The starting design is an antibody Fv modelled against a DUF1801 domain-containing protein from Flavobacteriaceae, with both chains resting on the target's strands and loops.

Target: MNKIKEVDEYIKKAPTQQSETLEKLRNLILETVPKSEELFKWGQPVYATEKNYVYLKSTKNHVNLGFFNFDKITDTNNLLEGTGKSMRHIKISNIDNFDINTLKEMIKQSSKF

Starting design: VH: QVQLVQSGSELKKPGASVKVSCKASGYTFTDYFINWVRQAPGQGLEWMGWINTDTGEPTYAQGFTGRFVFSLDTSVSTAYLQISSLKAEDTAVYYCARSPLMTEDRDKYYYKMDVWGQGTTVTVSS VL: DIQMTQSPSTLSASVGDRVTITCRASQSILDDLAWYQQKPGKAPKLLIYKASNLESGVPSRFSGSGSGTEFTLTISSLQPDDFATYYCQQDHNYPITFGQGTKLEIK

This is the structural model for those sequences.
């Protein structure tokens, strides 16, 4: 219901390691914010409630968990990277290197605004 | 001046191929998707898909996943639409239009097709 | 796919009239809607993006409103130059889809 085929195909086309990370992050997002709408926008997965709040982007060597507005996020572990006015991301090469509860909290904070 | 200039109109027979070009000028080509939009005679606008000019990755709408191919030559800031095995129902005006790629250093990710090519009429008749 | 339905299909009005064209989405698209004007033999021209933002260079007599499933394009005082077909378009989700168009005829 929340999962769409365009995101399935995006994940399938990614290199194997990024594909696994994408699927884990996808599931984490939908578990953390069950009312999320999963969208395919600007050529990538985007998650929205009353507005877009996170996106996923596969790169050659990692996956970015992107946030549309970082000023709502408490980032005590300094995970956020980027120089945008409001957008930031976390570079994830191996999701097992991250505290999942930290990622969940950041996703939840992003979704409320 | 930001503009998209398309190649001239084409008259083709069924079974032939056509390649429509869309040359961009006045802006950074790789900052924008190129969308392709079809308009059959007397009909509305139909989105065919787009190509990511940064990665070269095309996305096709349903119904355009077969005989239609999007491609790029970034060295000349040009996008192409190739249609193979032409059918009479391919008779239409084909537009290219840019829309912004999402970037983190912009607070903007609004989709808008703000600049359009003039259109290329492809006529397929026996 | 998200279906966009415009009404009316054809509208006749006089110079100076206030004109409203509506667009309905088959599901909520938040405010992810644009309006385009197309004159015969010409490419579409962007008027409104994100439901209510007026594109640069577009006359202020054009305005857009709405969110969710119901959207309107309003021309506050119709001018002869406004004879055209108008399309709404959603970019909420793949695939991008247009309404079927509203032809505005000037009496």
């Amino acid at each position: 219901m929340n999962k769409i085929k365009e995101v399935d195909e995006y994940i399938k086309k990614a290199p194997t390691q990024q594909s696994e990370t994408l699927e884990k992050l996808r599931n984490l997002i939908l578990e953390t914010v069950p009312k999320s709408e999963e969208l395919f926008k600007w050529g990538q997965p985007v998650y929205a409630t009353e507005k877009n709040y996170v996106y996923l982007k596969s790169t050659k060597n990692h996956v970015n968990l992107g946030f549309f507005n970082f000023d709502k996020i408490t980032d005590t572990n300094n995970l956020l990277e980027g120089t945008g006015k409001s957008m930031r991301h976390i570079k994830i090469s191996n999701i097992d290197n991250f505290d999942i509860n930290t990622l969940k909290e950041m996703i939840k904070q992003s979704s409320k605004f | 001046q930001v503009q998209l200039v398309q190649s001239g109109s084409e008259l083709k027979k069924p079974g032939a191929s056509v390649k429509v070009s869309c040359k961009a000028s006045g802006y950074t080509f790789t900052d924008y998707f190129i969308n392709w939009v079809r308009q059959a005679p007397g009909q509305g606008l139909e989105w065919m898909g787009w190509i990511n000019t940064d990665t070269g990755e095309p996305t096709y709408a349903q119904g355009f996943t077969g005989r239609f191919v999007f491609s790029l030559d970034t060295s000349v800031s040009t996008a192409y639409l190739q249609i193979s095995s032409l059918k009479a129902e391919d008779t239409a005006v084909y537009y290219c239009a840019r829309s912004p790629l999402m970037t983190e250093d912009r607070d903007k990710y609004y989709y808008k097709m703000d600049v359009w090519g003039q259109g290329t009429t492809v006529t397929v008749s026996s | 796919d998200i279906q966009m339905t415009q009404s009316p299909s054809t509208l006749s009005a006089s110079v100076g009239d206030r004109v409203t064209i509506t667009c309905r989405a088959s599901q909520s698209i938040l405010d992810d809607l644009a309006w385009y004007q197309q004159k015969p033999g010409k490419a579409p021209k962007l008027l409104i993006y994100k439901a209510s933002n007026l594109e640069s260079g577009v006359p202020s007599r054009f305005s857009g409103s709405g969110s969710g499933t119901e959207f309107t394009l309003t021309i506050s005082s119709l001018q002869p130059d406004d004879f055209a077909t108008y399309y709404c378009q959603q970019d909420h989700n793949y695939p991008i889809t247009f309404g079927q168009g509203t032809k505005l005829e000037i009496k």

Numbering runs sequentially along each chain. Heavy-chain Phe33, Trp50, Met102 and Tyr109 gather around target Trp42, while heavy-chain Glu104 and Asp107 reach the target stretch from Lys85 to His89. Light-chain His92, Asn93 and Tyr94 lie along the target strand carrying Glu37, Leu39 and Phe40. All structures and outcomes here are computed predictions, not measurements.

Light-chain Tyr94Lys replaces a CDR-L3 residue that packs against target Glu6 and Phe40 and pairs with the Phe40 backbone. In its presence, predicted binding appears sharply diminished relative to the start. No reliable pose emerges, so the suggestion that flexible, charged lysine cannot replace the ring rests on chemistry alone.

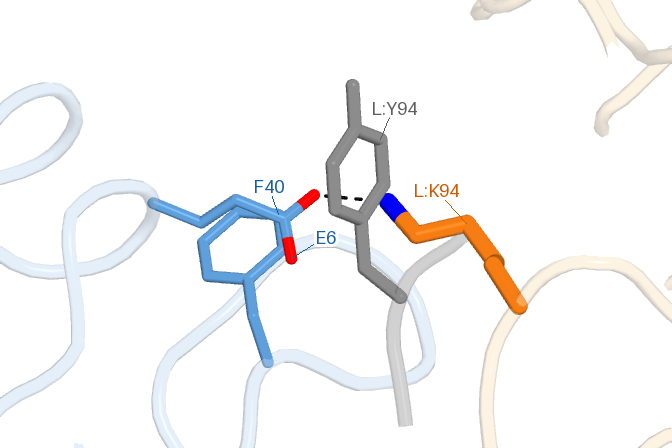
Light-chain Tyr94Lys, with the old side chain in gray, the new one in orange, and target Glu6 and Phe40 in blue. Throughout, dashed lines are the polar contacts of just the one model drawn; a bond that most other predictions lack is treated as absent in the text.

Light-chain Asn93Trp changes the neighboring residue, which touches target Leu39 and hydrogen-bonds to the Phe40 backbone. This mutant shows reduced predicted binding. Tryptophan lies against target Glu37 and Leu39 without that hydrogen bond, and the added packing apparently fails to compensate.

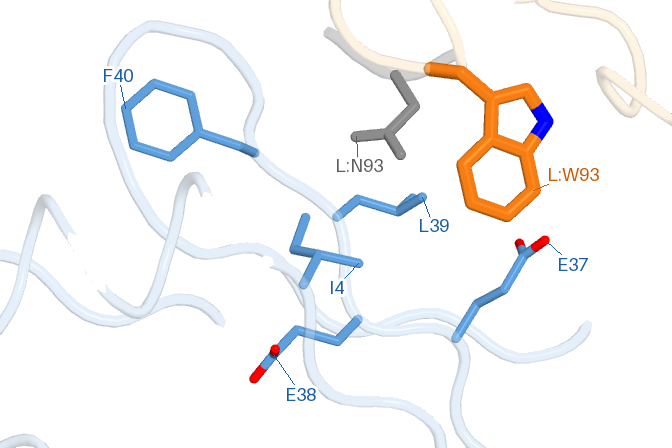
Light-chain Asn93Trp beside target Glu37, Leu39 and Phe40.

Heavy-chain Tyr109Gly removes a CDR-H3 ring that rests on target Trp42 and Phe68, at a position whose backbone hydrogen-bonds to Trp42. Binding rises, per model. Glycine keeps the hydrogen bond and gives up the packing. The contacts do not explain the gain, though glycine may relieve crowding or let the loop bend more easily. This mutant becomes the running best.

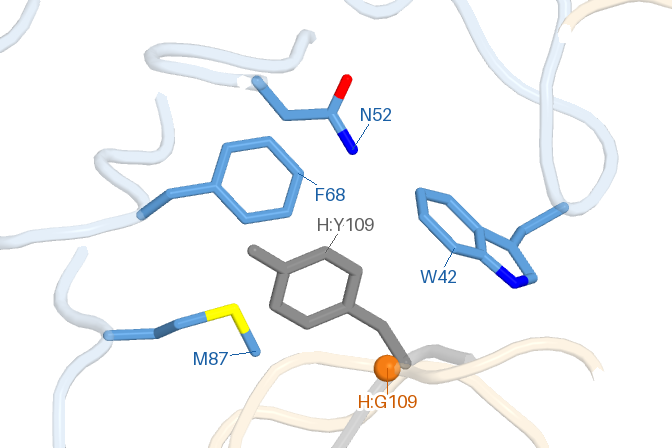
Heavy-chain Tyr109Gly with target Trp42, Phe68 and Met87.

On that background, heavy-chain Trp50Ile replaces a CDR-H2 ring that leans on target Trp42. With this mutation, predicted binding appears diminished. Isoleucine finds no lasting contact, and light-chain Tyr94 loses its packing against target Glu6. The smaller, branched side chain probably cannot reach Trp42.

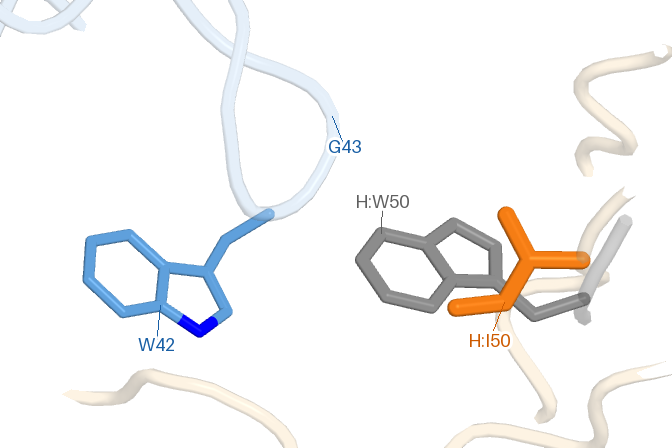
Heavy-chain Trp50Ile near target Trp42 and Gly43.

Heavy-chain Trp50Tyr puts a different aromatic in place of the same partner of target Trp42. The mutant shows weaker predicted binding than the running best. Tyrosine hydrogen-bonds to the target Gly43 backbone but does not pack against Trp42, while heavy-chain Asp107 gains contacts with target Ser86. Both replacements lose the Trp42 packing, which suggests that the broad indole is worth more than these new contacts.

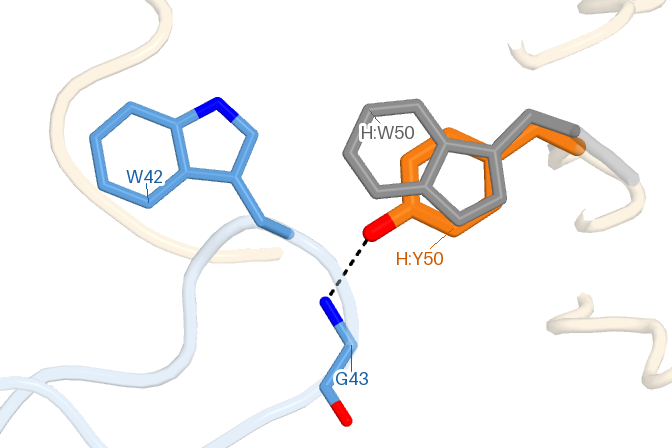
Heavy-chain Trp50Tyr near target Trp42 and Gly43.

Light-chain Leu30Tyr enlarges a CDR-L1 residue that sits against target Glu50. Binding holds steady, per model. Tyrosine keeps that contact, reaches target Ala48 and hydrogen-bonds to target Glu37. The new bond may only repay the cost of taking water away from its partners. Leucine stays in the running best.

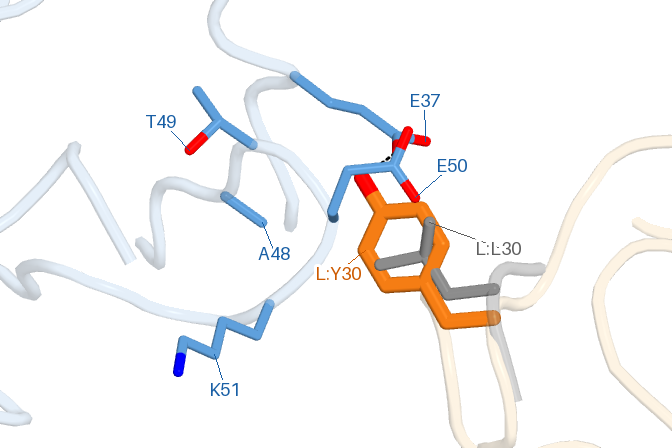
Light-chain Leu30Tyr with target Glu37, Ala48 and Glu50.

Light-chain Leu30Ser shrinks the same neighbor of target Glu50 to a small polar residue. In its presence, predicted binding appears unaffected. Serine only grazes Glu50. Since larger and smaller side chains fare alike, this position probably contributes little.

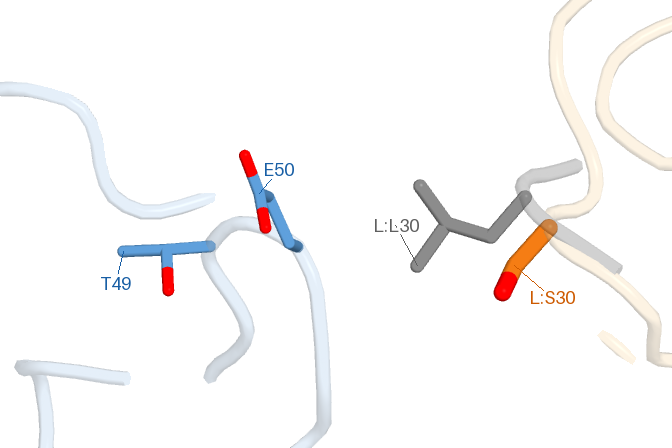
Light-chain Leu30Ser beside target Thr49 and Glu50.

Light-chain Asn93Phe swaps a nonpolar ring for the amide that touches target Leu39 and bonds to the Phe40 backbone. The mutant shows greatly reduced predicted binding. Phenylalanine contacts target Glu37 and Leu39, but the amide's hydrogen bond is gone, as is the backbone pairing of light-chain Tyr94 with target Phe40. A bulky ring here likely disturbs how the loop meets the strand.

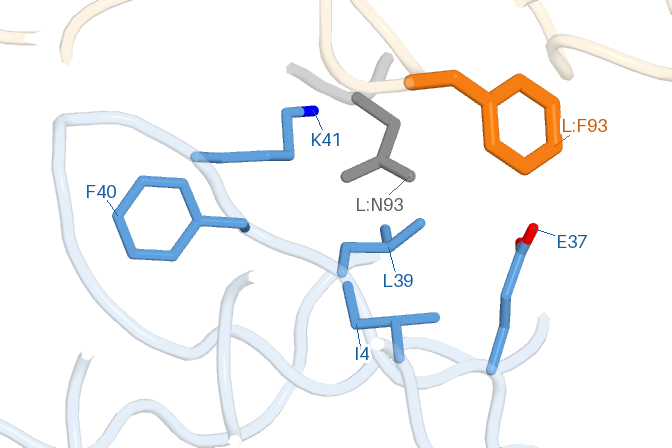
Light-chain Asn93Phe with target Glu37, Leu39 and Phe40.

Heavy-chain Met102Leu alters the CDR-H3 residue nestled among target Trp42, Gln44, Tyr55, Phe68 and Met87. Modelled binding rises. Leucine keeps all these partners except Gln44, and a salt bridge between heavy-chain Glu57 and target Lys13 disappears. Being less flexible than methionine, leucine may fill this largely aromatic pocket at a lower cost in lost motion. It joins Tyr109Gly in the running best.

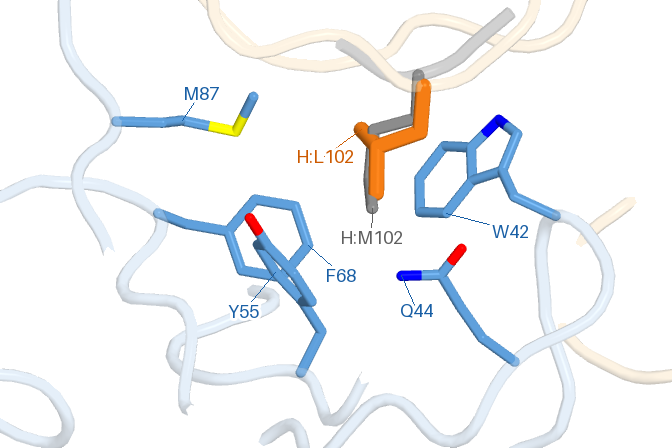
Heavy-chain Met102Leu among target Trp42, Gln44, Tyr55, Phe68 and Met87.

Heavy-chain Tyr110Asp puts a negative charge at a CDR-H3 position that only brushes target Trp42. With this mutation, predicted binding appears unaffected. Aspartate makes no persistent contact, and there was probably little to lose.

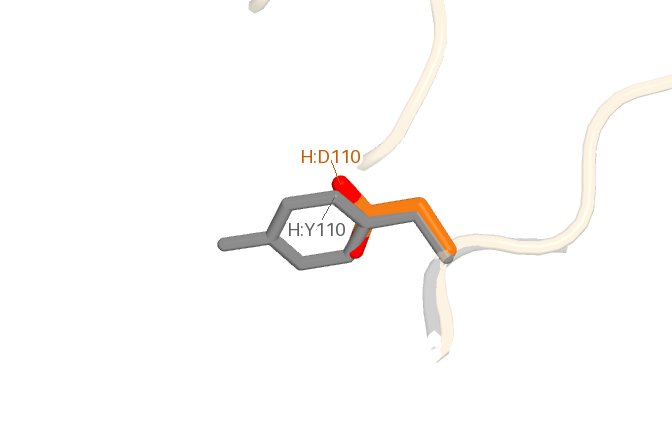
Heavy-chain Tyr110Asp, with no target residue near enough to draw.

Heavy-chain Tyr110Phe removes just the hydroxyl from that ring at the fringe of target Trp42. The mutant shows unchanged predicted binding. Phenylalanine has no stable target partner, and a new salt bridge between heavy-chain Asp107 and target Lys85 brings no evident benefit. Tyrosine is retained.

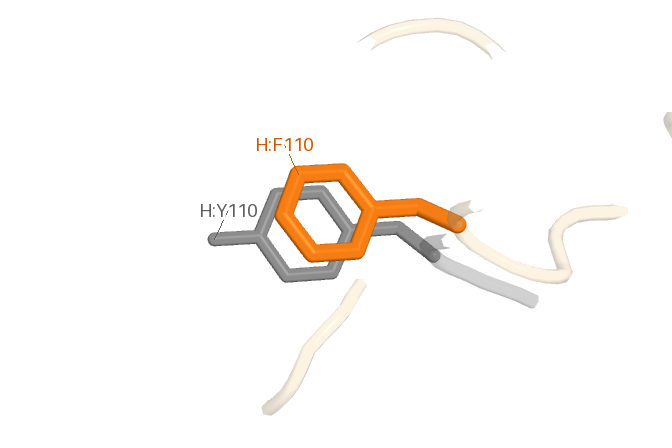
Heavy-chain Tyr110Phe, with no target residue within drawing range.

Light-chain Tyr94Leu puts an aliphatic side chain where the ring meets target Glu6 and Phe40. Binding drops steeply, per model. Leucine scarcely reaches either residue, and the backbone pairing with Phe40 is lost. Light-chain Asn93 also lets go of target Leu39 and Phe40, and heavy-chain Trp50 of target Trp42. Heavy-chain Glu57 and Glu104 gain contacts with target Lys13 and Tyr55, respectively, suggesting that the Fv shifts without the tyrosine to seat it.

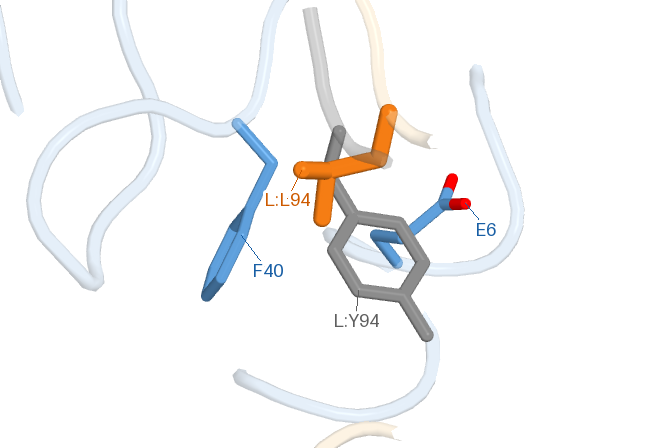
Light-chain Tyr94Leu beside target Glu6 and Phe40.

Heavy-chain Leu102Val shortens the side chain held by target Trp42, Tyr55, Phe68 and Met87. In its presence, predicted binding appears diminished. Valine touches only Trp42. Hydrophobicity alone seems insufficient, as leucine and methionine both extend to parts of the pocket that valine misses.

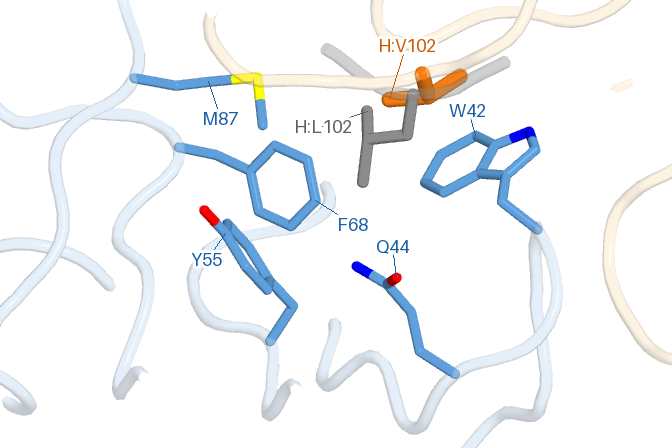
Heavy-chain Leu102Val with target Trp42, Tyr55, Phe68 and Met87.

Light-chain His92Met replaces a CDR-L3 residue that hydrogen-bonds to target Glu37 and packs against both Glu37 and Leu39. The mutant shows much weaker predicted binding. Methionine keeps only Leu39, although heavy-chain Glu57 regains its salt bridge with target Lys13. The likely problem is that the methionine side chain cannot donate a hydrogen bond to the Glu37 carboxylate.

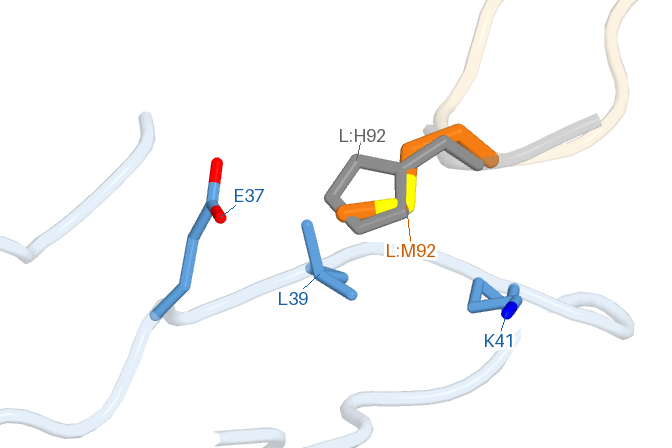
Light-chain His92Met with target Glu37, Leu39 and Lys41.

Light-chain Asn93Trp returns, now alongside both retained heavy-chain mutations, again replacing the amide that engages target Leu39 and Phe40. Modelled binding drops. Tryptophan rests on target Glu37 and Leu39 without bonding to Phe40. Light-chain Leu30 and His92 lose their packing against target Glu50 and Glu37, respectively, and light-chain Tyr94 loses its backbone pairing. The changes in CDR-H3 do not seem to make this site any more tolerant of bulk.

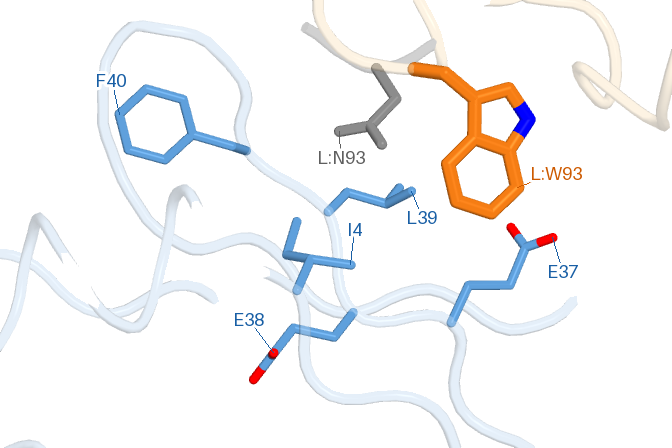
Light-chain Asn93Trp near target Ile4, Glu37, Leu39 and Phe40.

Heavy-chain Tyr110Trp enlarges the ring that skims target Trp42. With this mutation, predicted binding appears unaffected. Tryptophan makes the same glancing contact, so it is likely, as with aspartate and phenylalanine, that the side chain lies mostly outside the interface.

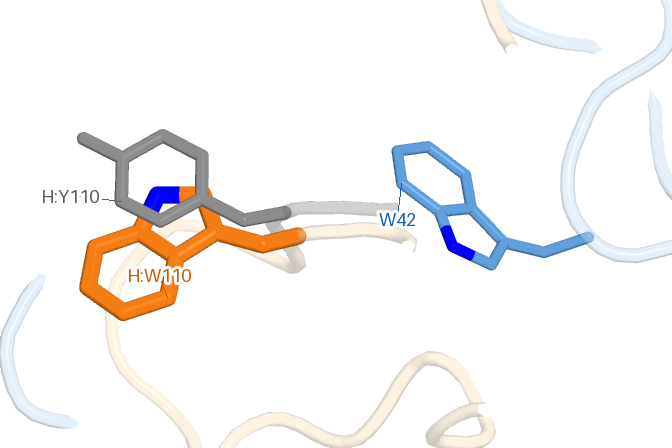
Heavy-chain Tyr110Trp near target Trp42.

Light-chain Tyr94His substitutes a smaller, more polar ring for the one against target Glu6 and Phe40. The mutant shows greatly reduced predicted binding. Histidine preserves both the backbone pairing and the packing with Phe40, but misses Glu6. That modest change does not fully explain so large a drop, though lysine, leucine and histidine together point to a need for tyrosine's size and shape.

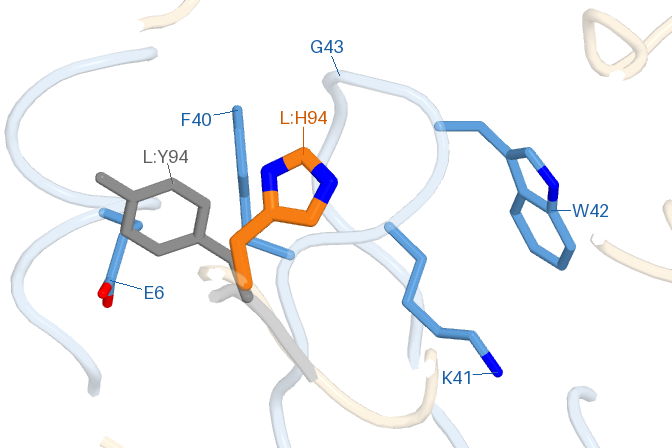
Light-chain Tyr94His with target Glu6, Phe40 and Trp42.

The best design overall carries heavy-chain Met102Leu/Tyr109Gly and the original light chain. It is predicted to bind far better than the start, with a confidently modelled interface.

Final design: VH: QVQLVQSGSELKKPGASVKVSCKASGYTFTDYFINWVRQAPGQGLEWMGWINTDTGEPTYAQGFTGRFVFSLDTSVSTAYLQISSLKAEDTAVYYCARSPLLTEDRDKGYYKMDVWGQGTTVTVSS VL: DIQMTQSPSTLSASVGDRVTITCRASQSILDDLAWYQQKPGKAPKLLIYKASNLESGVPSRFSGSGSGTEFTLTISSLQPDDFATYYCQQDHNYPITFGQGTKLEIK

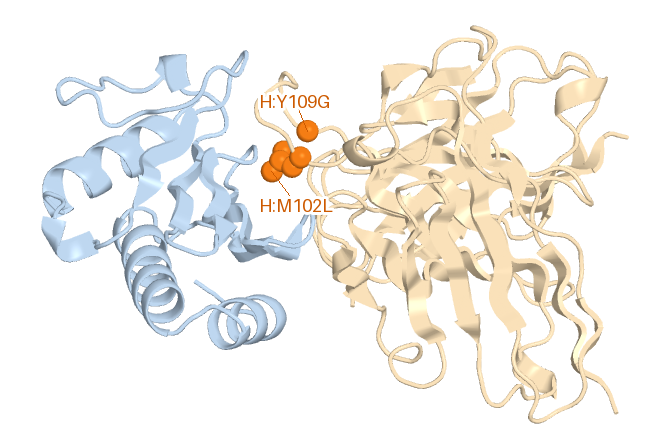
The whole final complex, with the target in pale blue, the binder in pale orange and heavy-chain Met102Leu/Tyr109Gly as orange spheres.

The predictions favor a binder that surrounds target Trp42 with well-fitted hydrophobic side chains. Heavy-chain Phe33 and Trp50 supply aromatic surfaces, and leucine at heavy-chain 102 spans the pocket formed with target Tyr55, Phe68 and Met87. Glycine is preferred to tyrosine at heavy-chain 109, possibly for the freedom it gives the loop.

Along the target strand from Glu37 to Lys41, they favor the original light-chain residues: His92 to hydrogen-bond with target Glu37, the compact amide of Asn93 for the target Phe40 backbone, and Tyr94 to cover target Glu6 and Phe40. Light-chain Gln27 and Asp32 add polar links to target Glu37 and Lys41, and heavy-chain Glu104 bonds to target Lys85 and His89, although these, like heavy-chain Phe33, are untested by mutation.

Light-chain 30 and heavy-chain 110 accept varied side chains with no predicted gain. The predictions disfavor bulky rings at light-chain 93, methionine at light-chain 92, every tested replacement of light-chain Tyr94, smaller residues at heavy-chain 50, and a side chain as short as valine at heavy-chain 102.